The surface this nanobody came to cover, on a YdhG-like domain-containing protein from Flavobacterium sp., spanned several β-strands, their neighboring loops and an adjoining helical region. All structures and outcomes described here were computed, and none was measured in an experiment.

Target sequence: MGHSLYLFQKKKPFCYLAPNHKKGFLDVGFAKGFELKRNQEVLVDENRNTVKTLRYFSIEGIDNEVLIDVISEAKLLYS

Starting nanobody sequence: QVQLQESGGGLVQAGGSLRLSCKASGITDEDNLMTWYRQAPGKERELVALINYEGGTLTVDSVKGRFTISRDNVQNTVYLEMNNLKPEDTAVYYCNALVLRNRASYWGQGTQVTVSS

The two are predicted to dock like this:
Amino acid sequence: MGHSLYLFQKKKPFCYLAPNHKKGFLDVGFAKGFELKRNQEVLVDENRNTVKTLRYFSIEGIDNEVLIDVISEAKLLYS
Amino acid sequence: QVQLQESGGGLVQAGGSLRLSCKASGITDEDNLMTWYRQAPGKERELVALINYEGGTLTVDSVKGRFTISRDNVQNTVYLEMNNLKPEDTAVYYCNALVLRNRASYWGQGTQVTVSS
């Protein structure tokens, strides 16, 4: 039963972490994902119209530079 | 500048308890996510639990109800309380900090937990 963990900017949730234990991945989701200018080629929307996610199937598969860049840009959308 | 030091690991019998600590230094703001990972021999490093600065937590299903993550923001320390330990919990446990202000994540050196049957 996966609950999301949220990251906040000025008390607004801008990013969430949602593990899918059955399928074995971690989604890092962004509420304003369609507004991100960078890294859109690695973001998935899954038939959503504002949220996009980074999907990671292993720790070794996480590109920290990309993850940090996406999180940092998303945070700036919440000035 | 940012350093993480894990402690509290050791040898324990099945059914026993341990509390791991991750002392963080060099983190000066609220924009961080603290995570415990573990890696058993011959296996990939796996997520165990996360905690944000506000105290919100997420724990993976395999340890839910047995492990609890918590933090003390005055001491800059994150804890992993491990109860009802099983041999399959044997691993090196690593602390990770995602520090948004620094645009970086940091790893500790790990602490060994060994659960004997």

Residues are numbered sequentially along each chain, without an antibody numbering scheme. The starting design, which had no reliable modelled position on the target, served as the current lead until a trial improved on it.

## Trial 1: G56K

This swap gave the binder's Gly56, a CDR2 residue with no dependable contacts, a long, positively charged side chain. It was predicted to be deleterious. The variant also lacked a reliable pose, so contacts could not explain the loss.

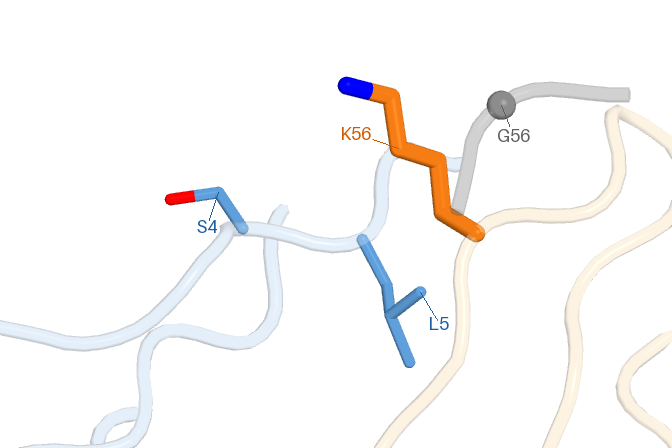
G56K near the target's Ser4 and Leu5, with the old side chain in gray, the new one in orange and target residues in blue. In every panel, a dashed line is a polar contact in that particular model; a bond that most other predictions lack is treated as absent in the text.

## Trial 2: D29S

In CDR1, the binder's Asp29, which had no established partner, became an uncharged serine. The prediction was neutral. The binder remained unsettled on the target, and the swap was not kept.

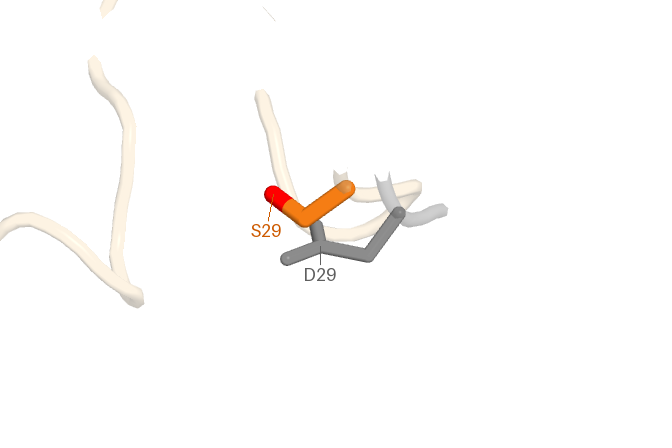
D29S, with no target residue close enough to be drawn.

## Trial 3: L50V/G56P/R103E

These swaps shortened the binder's Leu50, replaced flexible Gly56 with rigid proline and reversed the charge of Arg103 in CDR3. None of the three had known contacts. The combination was predicted to be deleterious, and with the pose still uncertain, no single swap could be blamed.

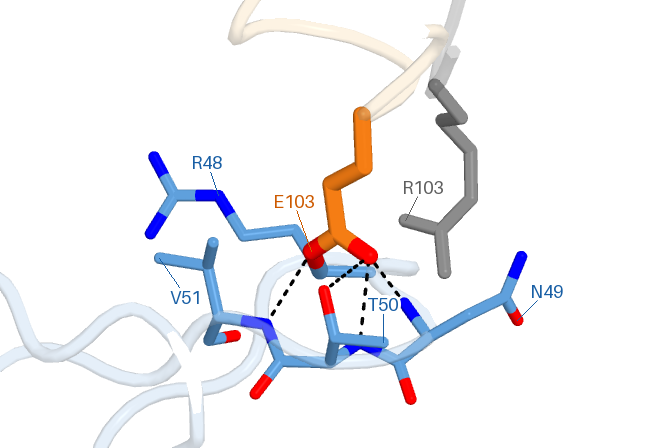
R103E with the target's Arg48, Asn49, Thr50 and Val51, the old binder overlaid on the new pose.

## Trial 4: G56S

The binder's Gly56, still without a defined partner, received a small hydroxyl side chain. This was predicted to be neutral, and the current lead stayed. No dependable contacts appeared, though serine seemed easier to tolerate here than lysine.

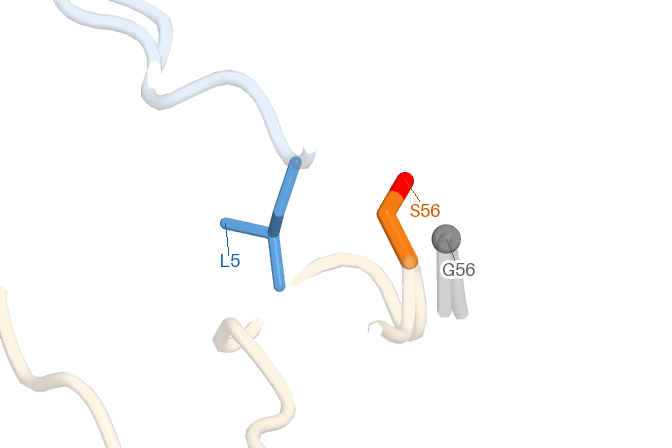
G56S beside the target's Leu5.

## Trial 5: L58G

Leu58 in the binder's CDR2, whose contacts could not yet be assigned, lost its side chain. The predicted effect was deleterious. No reliable pose emerged, but the removal of a useful hydrophobic surface was one possible cause.

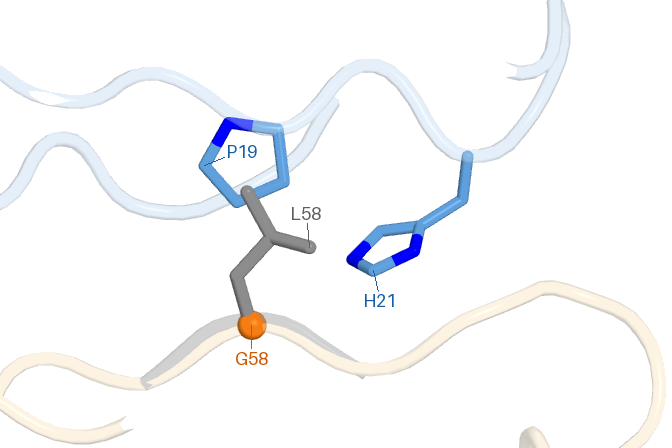
L58G with the target's Pro19 and His21, the old binder overlaid on the new pose.

## Trial 6: L33E/L50F/S105N

The binder's Leu33 in CDR1 became acidic, Leu50 became aromatic and Ser105 in CDR3 gained an amide. None had an established contact. Together they were predicted to be deleterious, and the unresolved pose offered no explanation.

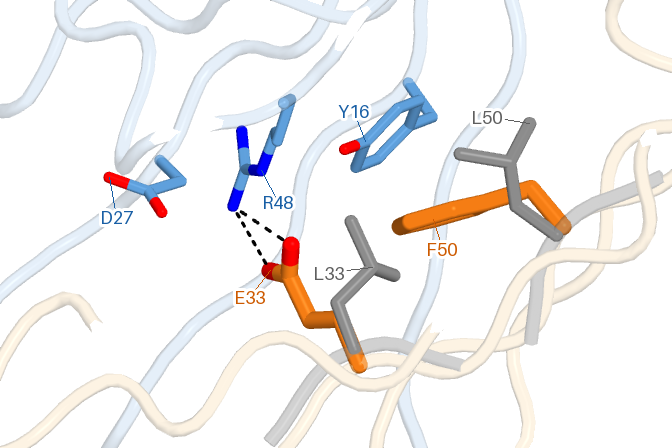
L33E and L50F with the target's Tyr16, Asp27 and Arg48, the old binder overlaid on the new pose.

## Trial 7: G56W/T57A/L100G

This trial added a bulky ring at the binder's Gly56, trimmed Thr57 and removed the side chain of Leu100 in CDR3, all positions without known partners. A deleterious effect was predicted. The binder again found no consistent placement, and the three effects could not be separated.

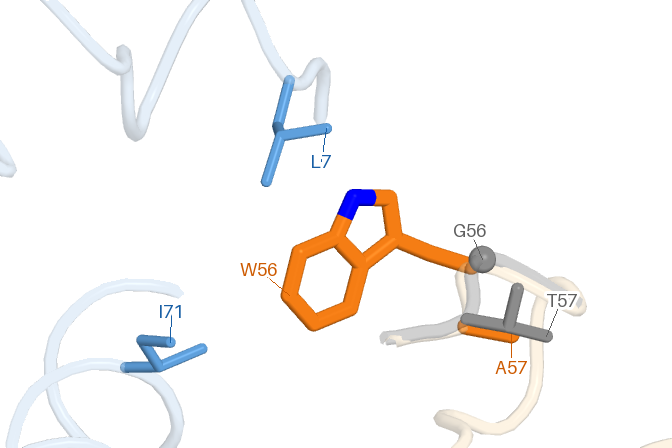
G56W and T57A with the target's Leu7 and Ile71, the old binder overlaid on the new pose.

## Trial 8: E54Y/T57N/L98W

Aromatic rings replaced the binder's Glu54 in CDR2 and Leu98 in CDR3, while Thr57 became asparagine. The old residues had no dependable contacts. The set was predicted to be deleterious, and no trustworthy pose showed why.

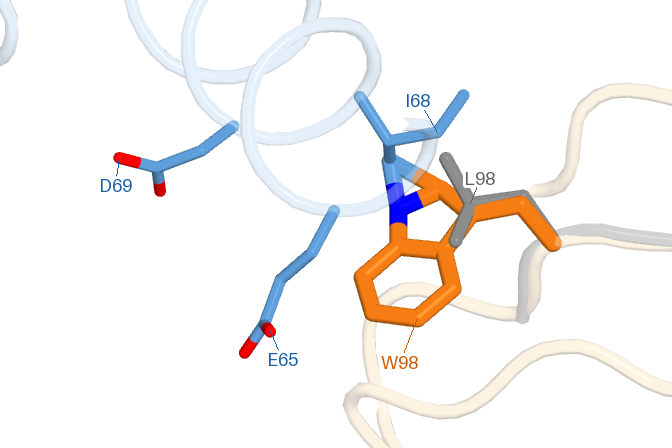
L98W with the target's Glu65, Ile68 and Asp69, the old binder overlaid on the new pose.

## Trial 9: T57G

The binder's Thr57, with no assigned contacts, became glycine. The swap was predicted to be beneficial, and this variant became the current lead.

A credible pose now appeared. Gly57 only grazed the target's Leu5, but the binder's Leu50 and Leu58 rested against that strand residue, and CDR3 reached the helix bearing the target's Ile68, Asp69 and Ile71. Glycine allows backbone shapes that β-branched threonine resists, so it may have let CDR2 settle against the strand.

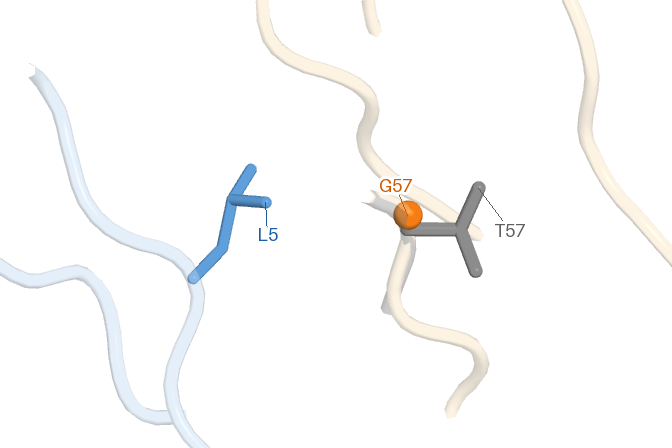
T57G beside the target's Leu5.

## Trial 10: E54D/G56K/L58I

In the current lead, the binder's Glu54 brushed the target's Phe8, Gly56 brushed Leu5, and Leu58 lay against His3, Ser4, Leu5 and Pro19. The swaps shortened the acid, added a lysine and moved the leucine's branch point. They were predicted to be strongly deleterious.

The pose was no longer reliable. Lysine was a plausible culprit, since it had fared poorly alone and would bring charge near a hydrophobic strand, but this trial did not isolate it.

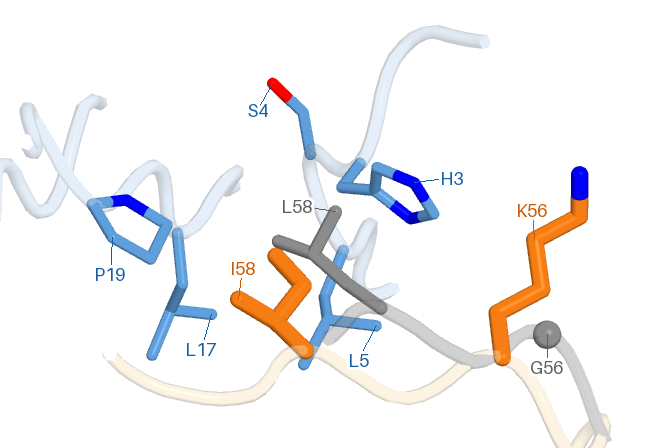
L58I and G56K with the target's His3, Ser4, Leu5, Leu17 and Pro19.

## Trial 11: R103S

The binder's Arg103, here changed to serine, had leaned on the target's Ile68 and formed a salt bridge with Asp69. The prediction was strongly deleterious, and the defined pose disappeared. Serine has neither arginine's reach nor its charge, so the swap probably removed an anchor on the helix.

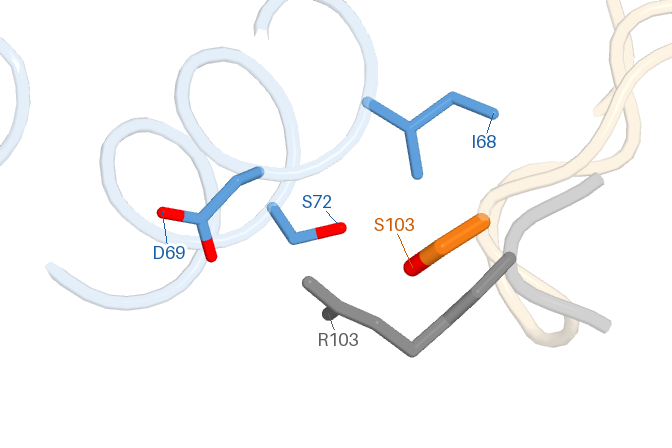
R103S with the target's Ile68, Asp69 and Ser72, the variant overlaid on the earlier pose.

## Trial 12: S105D

Aspartate replaced the binder's Ser105, which had made only glancing contact with the target's Asn64 and Ile68. A large deleterious effect was predicted, and the binder lost its stable placement. Such light contacts hardly explained this, although extra bulk or a negative charge may have suited the nearby acid-bearing helix poorly.

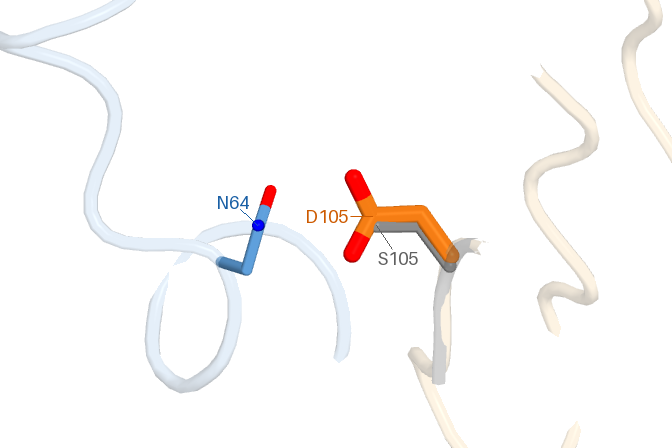
S105D beside the target's Asn64, the variant overlaid on the earlier pose.

## Trial 13: L100Y

The binder's Leu100, which had nestled against the target's Ile71, became tyrosine. This was predicted to be strongly deleterious. No dependable pose remained, suggesting that a larger, rigid ring with a polar tip fitted this hydrophobic spot less well than leucine.

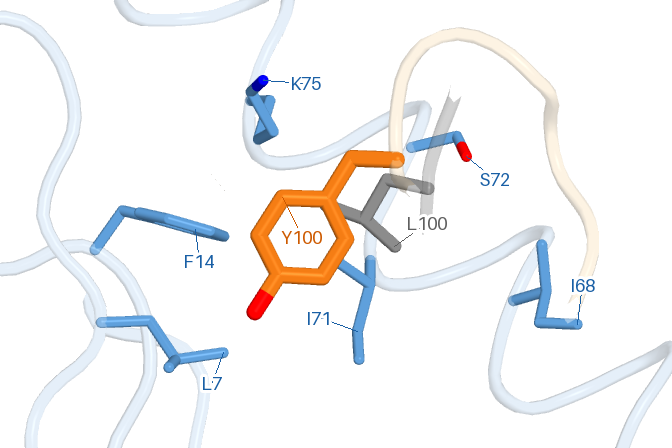
L100Y among the target's Leu7, Phe14, Ile68, Ile71, Ser72 and Lys75.

## Trial 14: L50M/G56M/L58I

Methionines replaced the binder's Leu50, which had pressed on the target's Leu5, and Gly56, which had just reached it. Leu58, lying across the target's His3, Ser4, Leu5 and Pro19, became isoleucine. The combination was predicted to be beneficial, and all three swaps entered the current lead.

Met50 now met the target's Leu17, Met56 packed against Phe8, and Ile58 held Ser4, Leu5 and Pro19. Elsewhere, the binder's Leu47 gained contact with the target's Phe25, while its Ser62 left the target's His21. Flexible, nonpolar methionines probably adapted well to the hydrophobic strands, though no swap could take sole credit. L58I had also appeared in trial 10, so it was evidently tolerable with suitable neighbors.

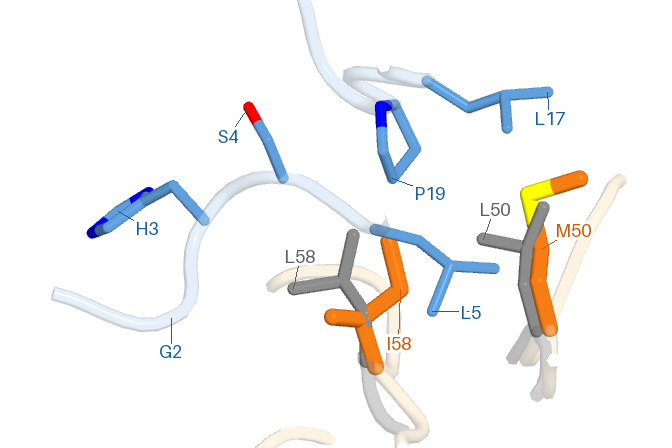
L58I and L50M with the target's Gly2, His3, Ser4, Leu5, Leu17 and Pro19.

## Trial 15: M50I/M56E/I58S

The binder's Met50, on the target's Leu17, became isoleucine, and Met56, on Phe8, became glutamate. Ile58, on Ser4, Leu5 and Pro19, became serine. Together these were predicted to be strongly deleterious.

The pose became uncertain again. Charge beside an aromatic ring and lost hydrophobic bulk at position 58 were both plausible causes, echoing trials 1 and 5, but their shares were unknown.

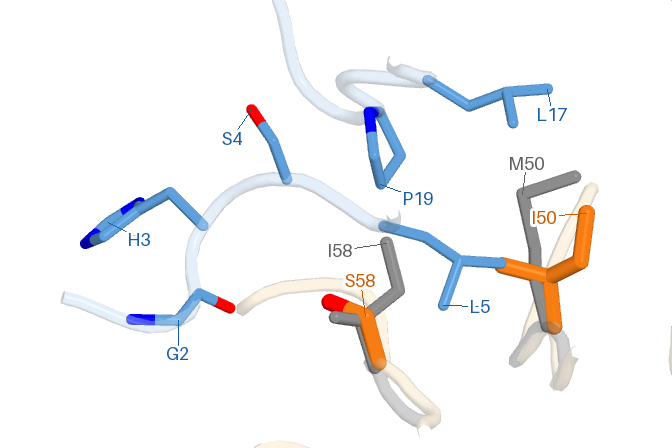
I58S and M50I with the target's Gly2, His3, Ser4, Leu5, Leu17 and Pro19, the variant overlaid on the earlier pose.

## Trial 16: D31V

Asp31 in the binder's CDR1, which had lain against the target's Lys75 and formed a salt bridge with it, became valine. The swap was predicted to be beneficial and was carried forward.

Val31 made no steady contact with the target. Instead, the binder's Leu33 gained the target's Leu7, Met50 added Pro19 and Val60 reached His21, while the binder's Leu47 left Phe25 and Arg103 left Ile68. The benefit was therefore probably indirect: giving up the salt bridge may have let the binder sit more snugly on the strands.

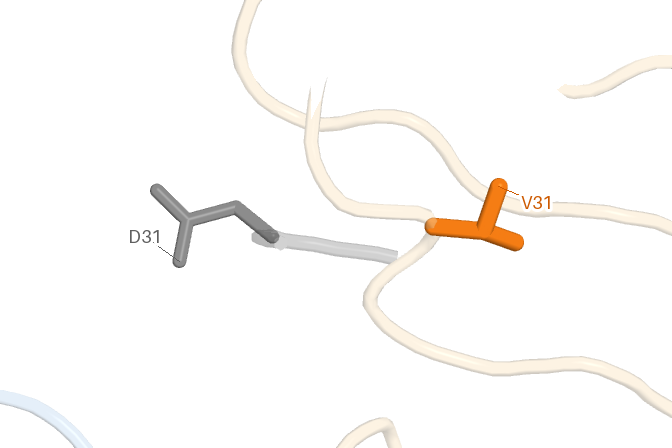
D31V, with the old binder overlaid on the new pose and no target residue close enough to be drawn.

## What the target wants from a binder

The best design overall carried D31V/L50M/G56M/T57G/L58I. It was predicted to be a large improvement on the start, with moderate confidence in its modelled interface.

Final nanobody sequence: QVQLQESGGGLVQAGGSLRLSCKASGITDEVNLMTWYRQAPGKERELVAMINYEGMGITVDSVKGRFTISRDNVQNTVYLEMNNLKPEDTAVYYCNALVLRNRASYWGQGTQVTVSS

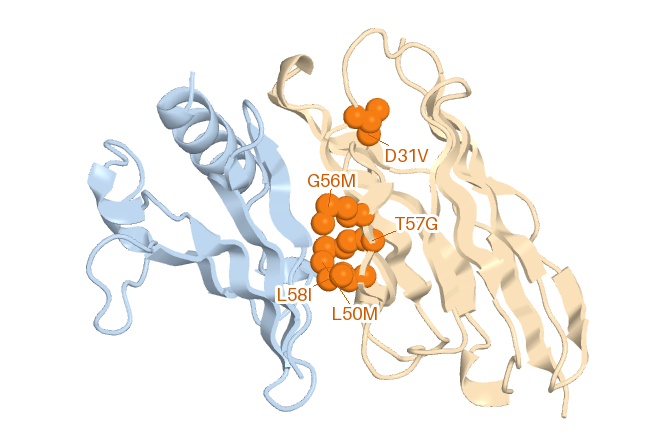
The whole final complex, with the target in pale blue, the binder in pale orange and side chains that differ from the start as orange spheres.

The predictions favored nonpolar coverage of the target's strands. The binder's Leu33 covered Leu7 and Leu17, Met50 covered Leu17 and Pro19, Met56 met Phe8, and Ile58 lay over His3, Ser4, Leu5 and Pro19. Glycine was favored at binder position 57, probably for its backbone freedom, and valine over aspartate at 31.

On the helix, the predictions favored aliphatic side chains and a well-placed positive charge: the binder's Leu98 on Ile68, Leu100 on Ile71 and Lys75, and Arg103 paired with Asp69. Other modelled contacts were never varied, including a hydrogen bond from the binder's Asn52 to the target's Tyr6 backbone and packing of the framework's Tyr37 and Arg45 on the target's Ile59. Like charges remained close where the binder's Glu44 approached the target's Glu60 and its Arg103 approached Arg38.

The predictions argued against charge at binder position 56, very small side chains at 58, tyrosine at 100, serine at 103 and aspartate at 105, although the evidence against Glu56 and Ser58 came only from a combined trial.